Mutating a nanobody against rhodanese-like domain-containing protein 17

A phenylalanine at the end of a helix marks our site on rhodanese-like domain-containing protein 17 from Hibiscus syriacus. It shares the surface with hydrophobic strand residues, several lysines and a tyrosine on another helix. Our binder is a 114-residue nanobody. All structures and binding outcomes here are computed rather than measured.

Target sequence: MGSLDKRSGSQVVSLDVVETKHLIQSGYVYIDVRTVEEYKKGHVEAEKILNIPYMFNTPEGRVKNPEFLKEVSSFCKENDPLILGCQSGVRSLHATADLLKSGFKNVTNMGGGYLAWTEKGFPINL

Starting nanobody: DVQLQESGGGLVQAGGSLRLSCAASGSPLSKYLVGWWRQAPGKEREFVARISWQGIITLADSVKGRFTISIDSAENTLALQMNRLKPEDTAVYYCFAWRRGDYWGQGTQVTVSS

Folding the sequences together gives this model.
């Protein structure tokens, strides 16, 4: 089941990286919501992985990706089992909430993000 | 929907090279996460290489430095250049595309003899 995460509302489930690793290895789709630049520097090893940024870095600051939900929908069905992750788990928490509100049914946040994943020494691709 | 057809497999001596090709019809490969997977007898299917729709390439550690993946958008084909082949590369190689569903070719046999 996993714990509810109150930072983005009461509906988001966050799992730690240990549990998330097991789900990814069982075939869950991992969505890395970090920027393309962050993804290229290293990302979670997964059979089904997408990089769809939730936010962009611009000279004027971070801005939301207005196409985020559309881009996820173009690759994933409403009932696909999805795990979202970012660097620390904050961007992906908000992204998870947005997907749940838009009608996705099986969406989970990776708590602690890529930082926790790498701290545990879990597999990555470069 | 996309339909995928592999070609280019065969028998090759260790140290040799092969180039696999995957012709796609029905939809442009540029819309998909595309790649190659392989399955040896008695083993689970394993990841070989992929290209995202953004052009980001990932290779399995076991093939880095030996295999190259590319797309020819004009011909709508996915290629896998395999160099310095080893007997452990022997497998059926499958072309794979993913976008709201899995699409697989029927596979092409690669056999590397010592």
């Amino acid at each position: 089941m996993g714990s509810l995460d109150k930072r983005s509302g009461s509906q988001v489930v966050s799992l730690d990286v240990v549990e998330t690793k097991h789900l990814i290895q069982s075939g869950y789709v991992y969505i890395d919501v970090r920027t393309v630049e962050e993804y290229k520097k290293g990302h979670v090893e997964a059979e089904k992985i997408l990089n769809i940024p939730y936010m962009f870095n611009t000279p004027e600051g971070r801005v939301k990706n207005p196409e985020f939900l559309k881009e996820v929908s173009s690759f994933c069905k409403e009932n696909d089992p999805l795990i979202l992750g970012c660097q620390s788990g904050v961007r992906s928490l908000h992204a998870t909430a947005d997907l749940l509100k838009s009608g996705f049914k099986n969406v989970t946040n990776m708590g602690g993000g890529y930082l926790a994943w790498t701290e545990k020494g879990f597999p990555i691709n470069l | 929907d996309v339909q995928l057809q592999e070609s280019g497999g065969g028998l090759v001596q260790a140290g040799g090279s092969l180039r696999l090709s995957c012709a796609a019809s029905g939809s442009p490969l540029s819309k998909y996460l595309v790649g190659w997977w392989r399955q040896a007898p008695g083993k689970e299917r394993e990841f070989v290489a992929r290209i995202s729709w953004q052009g980001i390439i990932t290779l399995a550690d076991s093939v880095k430095g030996r295999f190259t993946i590319s797309i020819d958008s004009a011909e709508n084909t996915l290629a896998l250049q395999m160099n310095r082949l080893k007997p452990e590369d022997t497998a059926v190689y499958y072309c794979f595309a993913w976008r709201r569903g899995d699409y697989w070719g029927q596979g092409t046999q690669v056999t590397v003899s010592s």

Numbering runs sequentially along each chain, with no antibody scheme. Each candidate mutates the parent, the best nanobody so far, in its recognition loops, CDR1 to CDR3.

1. Problem: In CDR2, Thr58 rests against target Asn125. In CDR3, Arg100 lies along target Ser74, Phe75 and Lys77 and hydrogen-bonds to the backbone of Ser73 and Cys76. Is T58A+R100K predicted to bind worse than the parent? Solution: Yes, far worse, with no reliable placement on the target. Lysine keeps the charge but may not reproduce arginine's hydrogen bonds, though either mutation could be responsible.

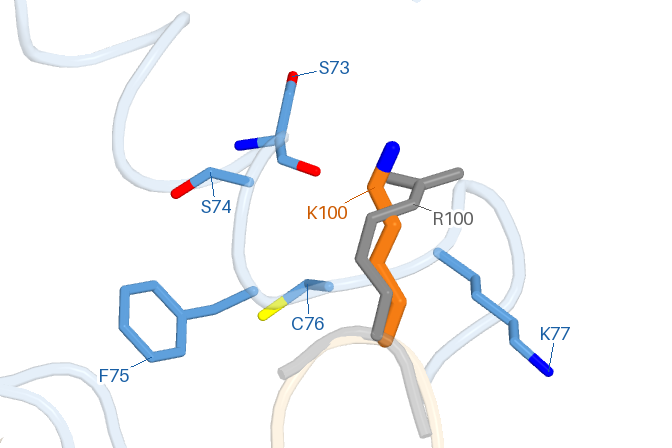
R100K beside target Ser73 to Lys77, with the old side chain gray, the new one orange and target residues blue. In every panel, a dashed line is a polar contact in that particular model; some don't hold up in repeat predictions, and the text doesn't count them.

2. Problem: Arg50 in CDR2 only grazes the target around Tyr39, His43 and Ala46, while Asp102 in CDR3 forms a salt bridge with target Lys48. Should R50Y+D102E be avoided? Solution: Yes, predicted binding drops steeply, and no convincing complex emerges. A bulky ring or a longer acid might fit poorly, but the pair cannot tell us which.

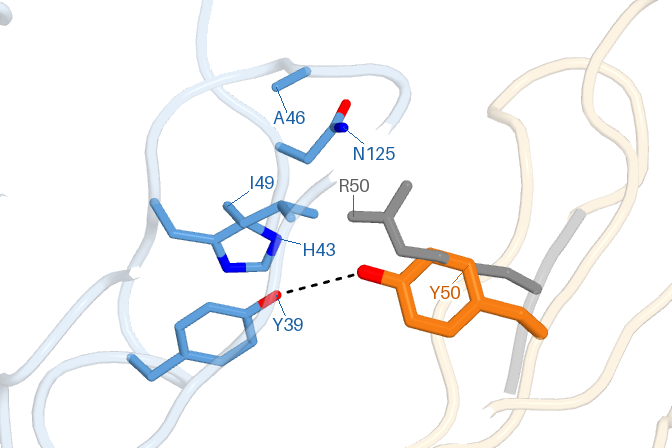
R50Y with target Tyr39, His43, Ala46, Ile49 and Asn125.

3. Problem: Take binder Asp102 alone, the partner of target Lys48. How is binding affected by D102Q? Solution: Very negatively, in the prediction. The nanobody has no dependable bound position. Glutamine is neutral and longer, which suggests that the lysine needs a negative charge at a suitable distance.

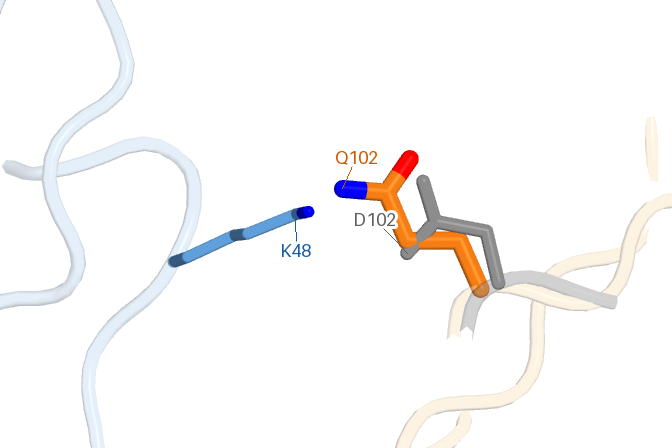
D102Q laid onto the parent's pose, beside target Lys48.

4. Problem: Trp53 in CDR2 sits against target Leu50, Ile52 and Phe75. Is W53Y a poorer binder than the parent? Solution: No, it is predicted to be better, and it becomes the parent. Tyrosine gives up target Leu50, keeps Ile52 and Phe75, and hydrogen-bonds to Glu71. A smaller side chain with a hydroxyl probably suits this border between hydrophobic and polar surface.

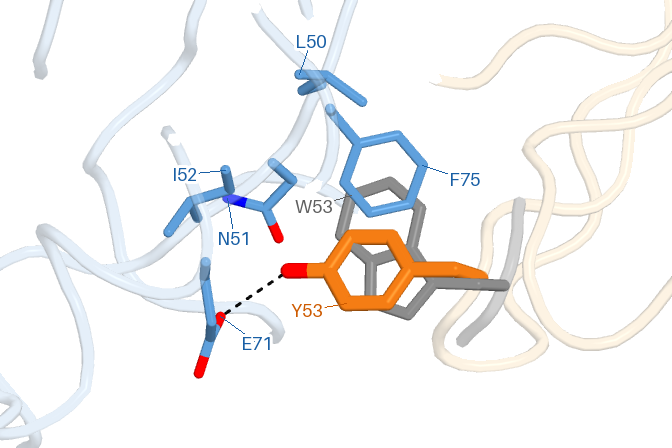
W53Y with target Leu50, Ile52, Glu71 and Phe75.

5. Problem: Binder Arg100 engages target Ser73 to Lys77 through both side chain and backbone. True or false: R100A would favor binding? Solution: False; it is expected to disfavor binding. Alanine retains the main-chain hydrogen bonds to target Phe75 and Lys77 and still touches Lys77. The bonds to Ser73 and Cys76 disappear with arginine's guanidinium group, which likely explains the cost.

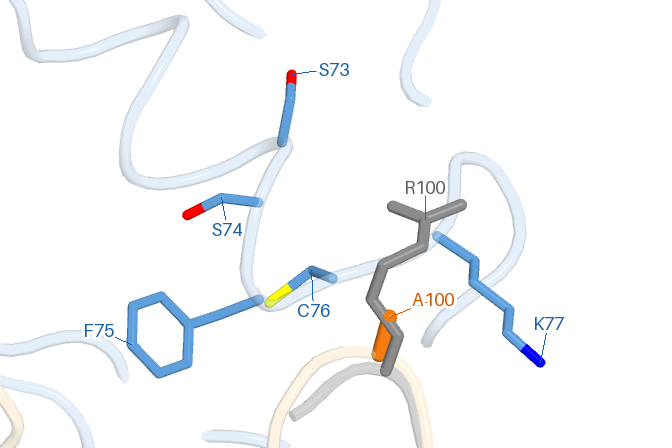
R100A alongside target Ser73 to Lys77.

6. Problem: Trp98 in CDR3 nestles against target Val29, Lys48, Leu50 and Cys76, and binder Asp102 pairs with that same lysine. What is your call on W98S+D102E: keep, cut or indifferent? Solution: Cut; computed binding worsens greatly, leaving no credible arrangement of the two proteins. Serine probably cannot cover the hydrophobic patch, although the lengthened acid may contribute too.

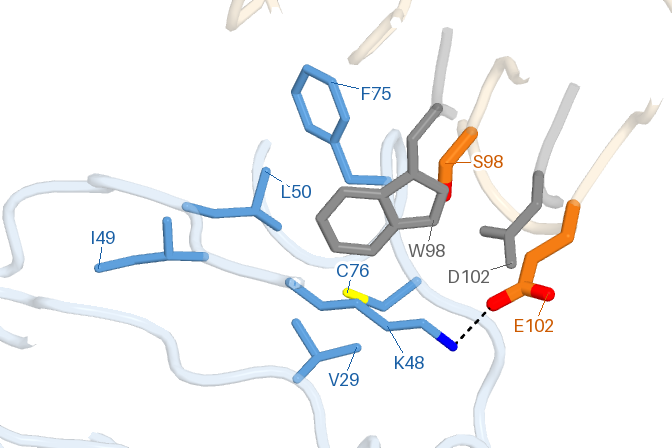
W98S+D102E with target Val29, Lys48, Leu50 and Cys76.

7. Problem: In the present parent, binder Arg50 hydrogen-bonds to target Tyr39 and His43, while binder Trp98 covers the patch around target Val29. Is R50Q+W98Y worse at binding? Solution: Yes, it is predicted to be much worse. Gln50 merely brushes target Glu47 and Ile49. Tyr98 keeps target Val29 and Lys48 and bonds to the Phe75 backbone, but leaves Leu50 and Cys76. Lost CDR2 hydrogen bonds, altered ring packing or both could be responsible.

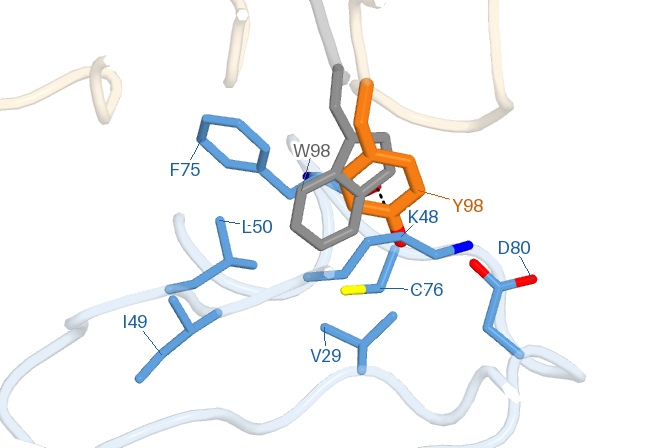
W98Y with target Val29, Lys48, Leu50, Phe75 and Cys76.

8. Problem: Binder Thr58 now touches target His43 and Asn125, and binder Arg100 still holds the backbone around target Phe75. Should we avoid T58P+R100K? Solution: Yes, modelled binding falls sharply, and the complex is too uncertain to read. Proline may distort the nanobody's backbone, but as in candidate 1, we cannot separate the lysine's effect from its partner's.

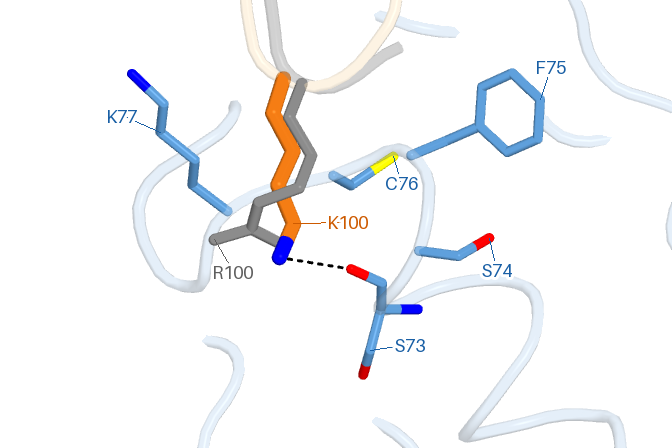
R100K next to target Ser73 to Lys77.

9. Problem: Binder Trp98 lies on target Val29, Lys48, Leu50 and Cys76. Its CDR3 neighbor Arg99 contacts target Ser74 and Phe75, bonding to the Ser74 backbone. How does W98V+R99L affect binding? Solution: The predicted effect is strongly negative, with no trustworthy binding geometry. Both replacements are hydrophobic, so greasiness alone seems unable to stand in for a broad ring and a hydrogen-bond donor together.

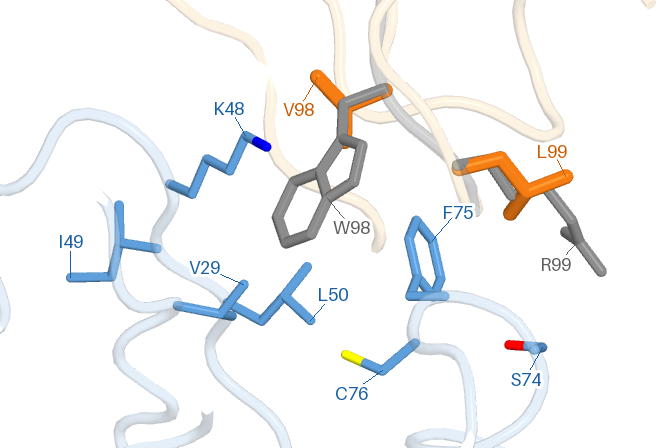
W98V+R99L laid onto the parent's pose, with target Val29, Lys48, Leu50, Ser74 and Phe75.

10. Problem: Now change only binder Trp98, on that same patch. Is W98F a poorer binder than the parent? Solution: No, it is computed to be better, and we carry it forward with Tyr53. Phenylalanine keeps target Val29, Lys48 and Leu50 while releasing Cys76, and Leu33 in CDR1 now reaches target Leu50. The smaller ring may let the loops settle more snugly.

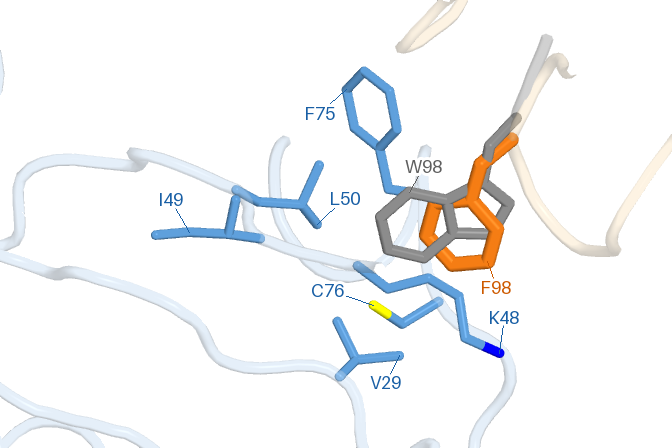
W98F with target Val29, Lys48, Leu50 and Cys76.

11. Problem: In this parent, binder Arg50 hydrogen-bonds to target His43 and the Ala46 backbone, and leans on Ile49. True or false: R50L would favor binding? Solution: False; the prediction heavily disfavors it. Leucine scarcely reaches target Ile49, and the salt bridge from binder framework Arg45 to target Glu47 is lost. Binder Thr58 gains a bond to target His43, apparently too little to replace arginine's reach and polar tip.

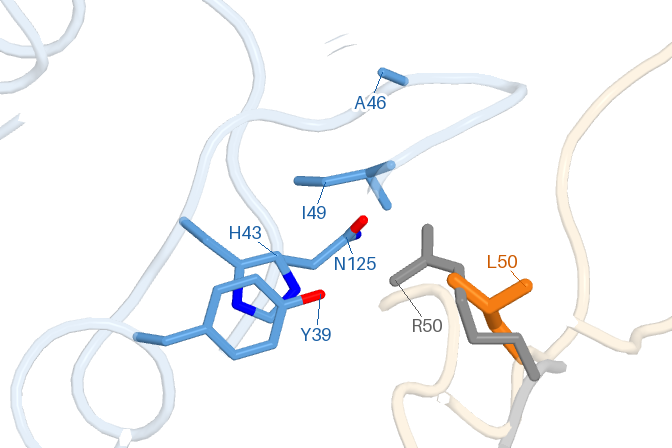
R50L with target Tyr39, His43, Ala46 and Ile49.

12. Problem: Besides its bonds to the target backbone, binder Arg100 now has a salt bridge with target Glu78. Is R100D a keep, a cut or a matter of indifference? Solution: Cut; predicted binding worsens. Aspartate forms its own salt bridge with target Lys77 and retains the main-chain bond to Phe75, but loses Ser73, Cys76 and Glu78. Together with alanine's result, this suggests that arginine's grip on the backbone is worth more than a new charge pair.

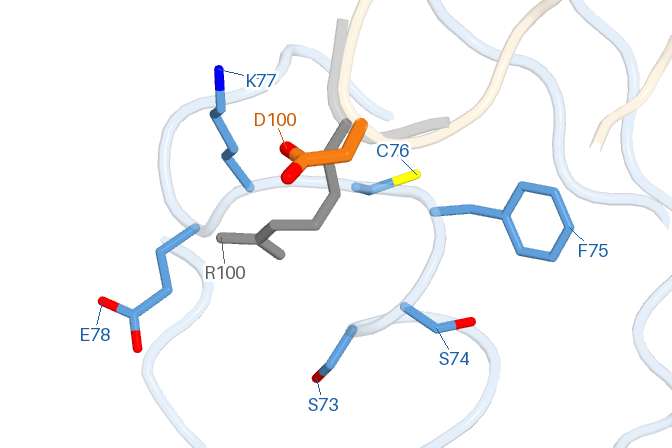
R100D alongside target Ser73 to Glu78.

13. Problem: Ile56 in CDR2 fits against Val36, Tyr39 and Lys40 on a target helix. Does I56E bind worse than the parent? Solution: Yes, far worse by computation. Glutamate touches only target Lys40, with no salt bridge despite the opposite charges. This face of the helix appears to need hydrophobic cover.

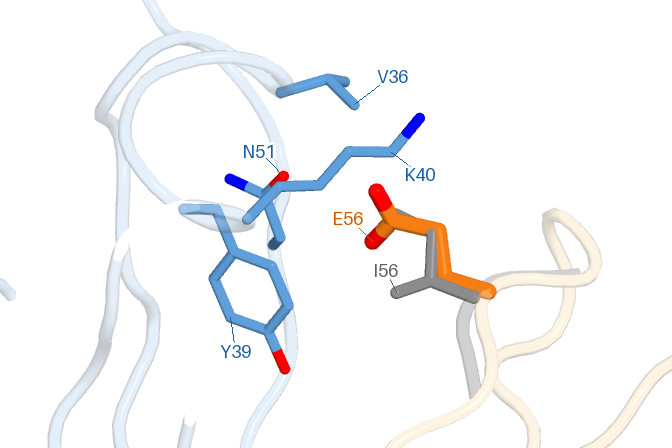
I56E with target Val36, Tyr39, Lys40 and Asn51.

14. Problem: Return to binder Arg50 and its target partners His43, Ala46 and Ile49. Should R50Y on its own be avoided? Solution: Yes, expected binding drops a long way. Tyrosine preserves the bond to target His43 and the contact with Ile49, but misses the Ala46 backbone, and binder Leu33 leaves target Leu50. The missing bond or positive charge may matter, though the contacts hardly explain so large a loss.

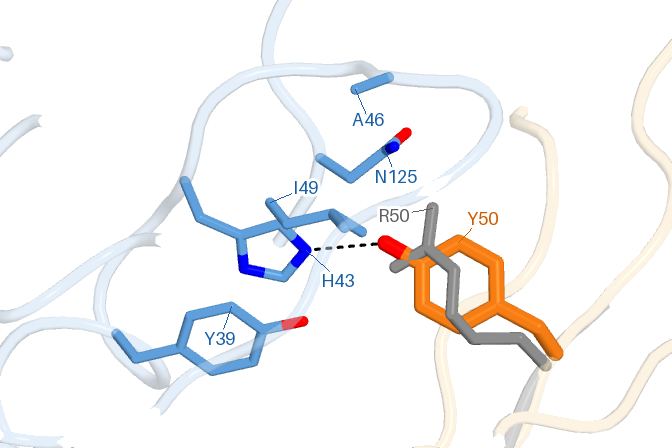
R50Y among target Tyr39, His43, Ala46 and Ile49.

15. Problem: Lys31 in CDR1 only skims target Phe75, and Ser52 in CDR2 has no consistent partner. How is binding affected by K31T+S52T? Solution: It isn't, really; the prediction is about level, and the parent stays. Thr31 remains peripheral, while Thr52 meets target Tyr39. That added contact brings no evident net benefit.

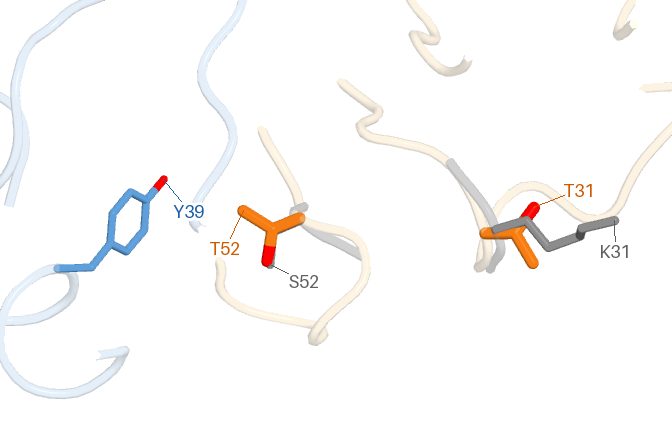
K31T+S52T with target Tyr39.

16. Problem: Binder Phe98 covers target Val29, Lys48 and Leu50. Is F98Q a poorer binder than the parent? Solution: Yes, a much poorer one in the model, which finds no reliable docking position. A flexible polar amide probably cannot replace a flat hydrophobic ring here, and this time no second mutation clouds the comparison.

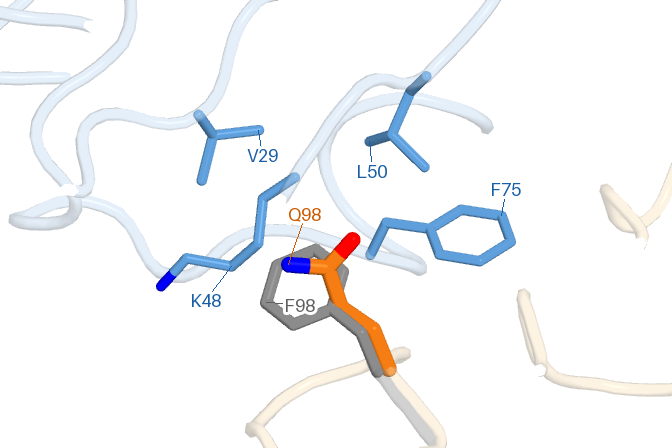
F98Q laid onto the parent's pose, with target Val29, Lys48, Leu50 and Phe75.

17. Problem: Binder Leu33 touches target Leu50, while binder Tyr53 bonds to target Glu71 and rests on Phe75. True or false: L33V+Y53S would favor binding? Solution: True, as predicted, and this becomes the parent. Val33 makes only glancing contacts, while Ser53 keeps target Phe75 and hydrogen-bonds to the Asn51 backbone. Binder Ser52 gains target Tyr39, and binder Gln54 gains target Val36 and Asn51, although binder Arg50 loses its bond to target His43. Smaller side chains may let CDR2 approach more closely, but neither mutation can be credited alone.

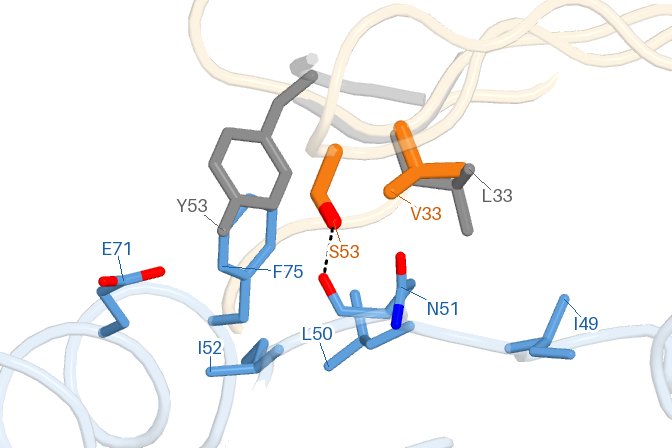
L33V+Y53S with target Ile49, Leu50, Asn51, Glu71 and Phe75.

18. Problem: Tyr32 in CDR1 lightly brushes target Phe75, and binder Ser53 bonds to the backbone of target Asn51. Your call on Y32R+S53A: keep, cut or indifferent? Solution: Cut; modelled binding worsens. Arg32 finds no lasting partner. Ala53 still touches target Phe75, but the hydrogen bond goes, along with the new packing by binder Ser52 and Gln54. The serine hydroxyl may position the loop, though Y32R could share the blame.

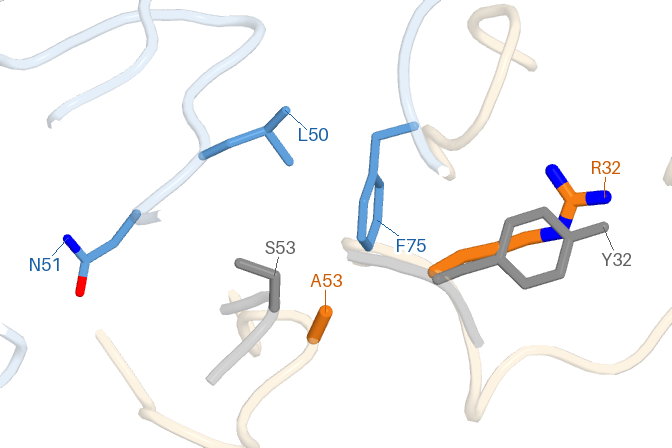
Y32R+S53A with target Leu50, Asn51 and Phe75.

The best design is candidate 17, which differs from the start by L33V+W53S+W98F. It is predicted to bind far better than the starting nanobody, and its interface is modelled with confidence.

Final nanobody: DVQLQESGGGLVQAGGSLRLSCAASGSPLSKYVVGWWRQAPGKEREFVARISSQGIITLADSVKGRFTISIDSAENTLALQMNRLKPEDTAVYYCFAFRRGDYWGQGTQVTVSS

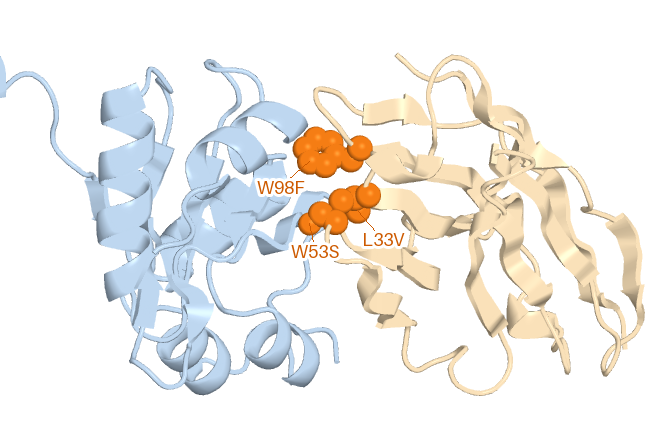
The final complex, with the target pale blue, the binder pale orange and the side chains that differ from the start as orange spheres.

So what does this target want? In CDR3, the predictions favor a hydrophobic aromatic ring at 98, preferably phenylalanine, over target Val29, Lys48 and Leu50. They favor aspartate at 102 opposite target Lys48, and arginine at 100 to bond with the backbone around target Phe75. Binder Arg99 contacts that stretch too, but is never tested alone.

In CDR2, they favor arginine at 50, reaching the backbone of target Ala46, and a hydrophobic side chain such as isoleucine at 56, against the helix bearing target Tyr39. At 53, a hydroxyl appears useful: tyrosine improves on tryptophan, and serine, accompanied by valine at 33, does better again.

The predictions argue against giving up the ring at binder position 98, neutralizing 102, putting an acid at 56, or replacing the arginines at 50 and 100. Every predicted gain here comes with smaller side chains that leave those anchors in place.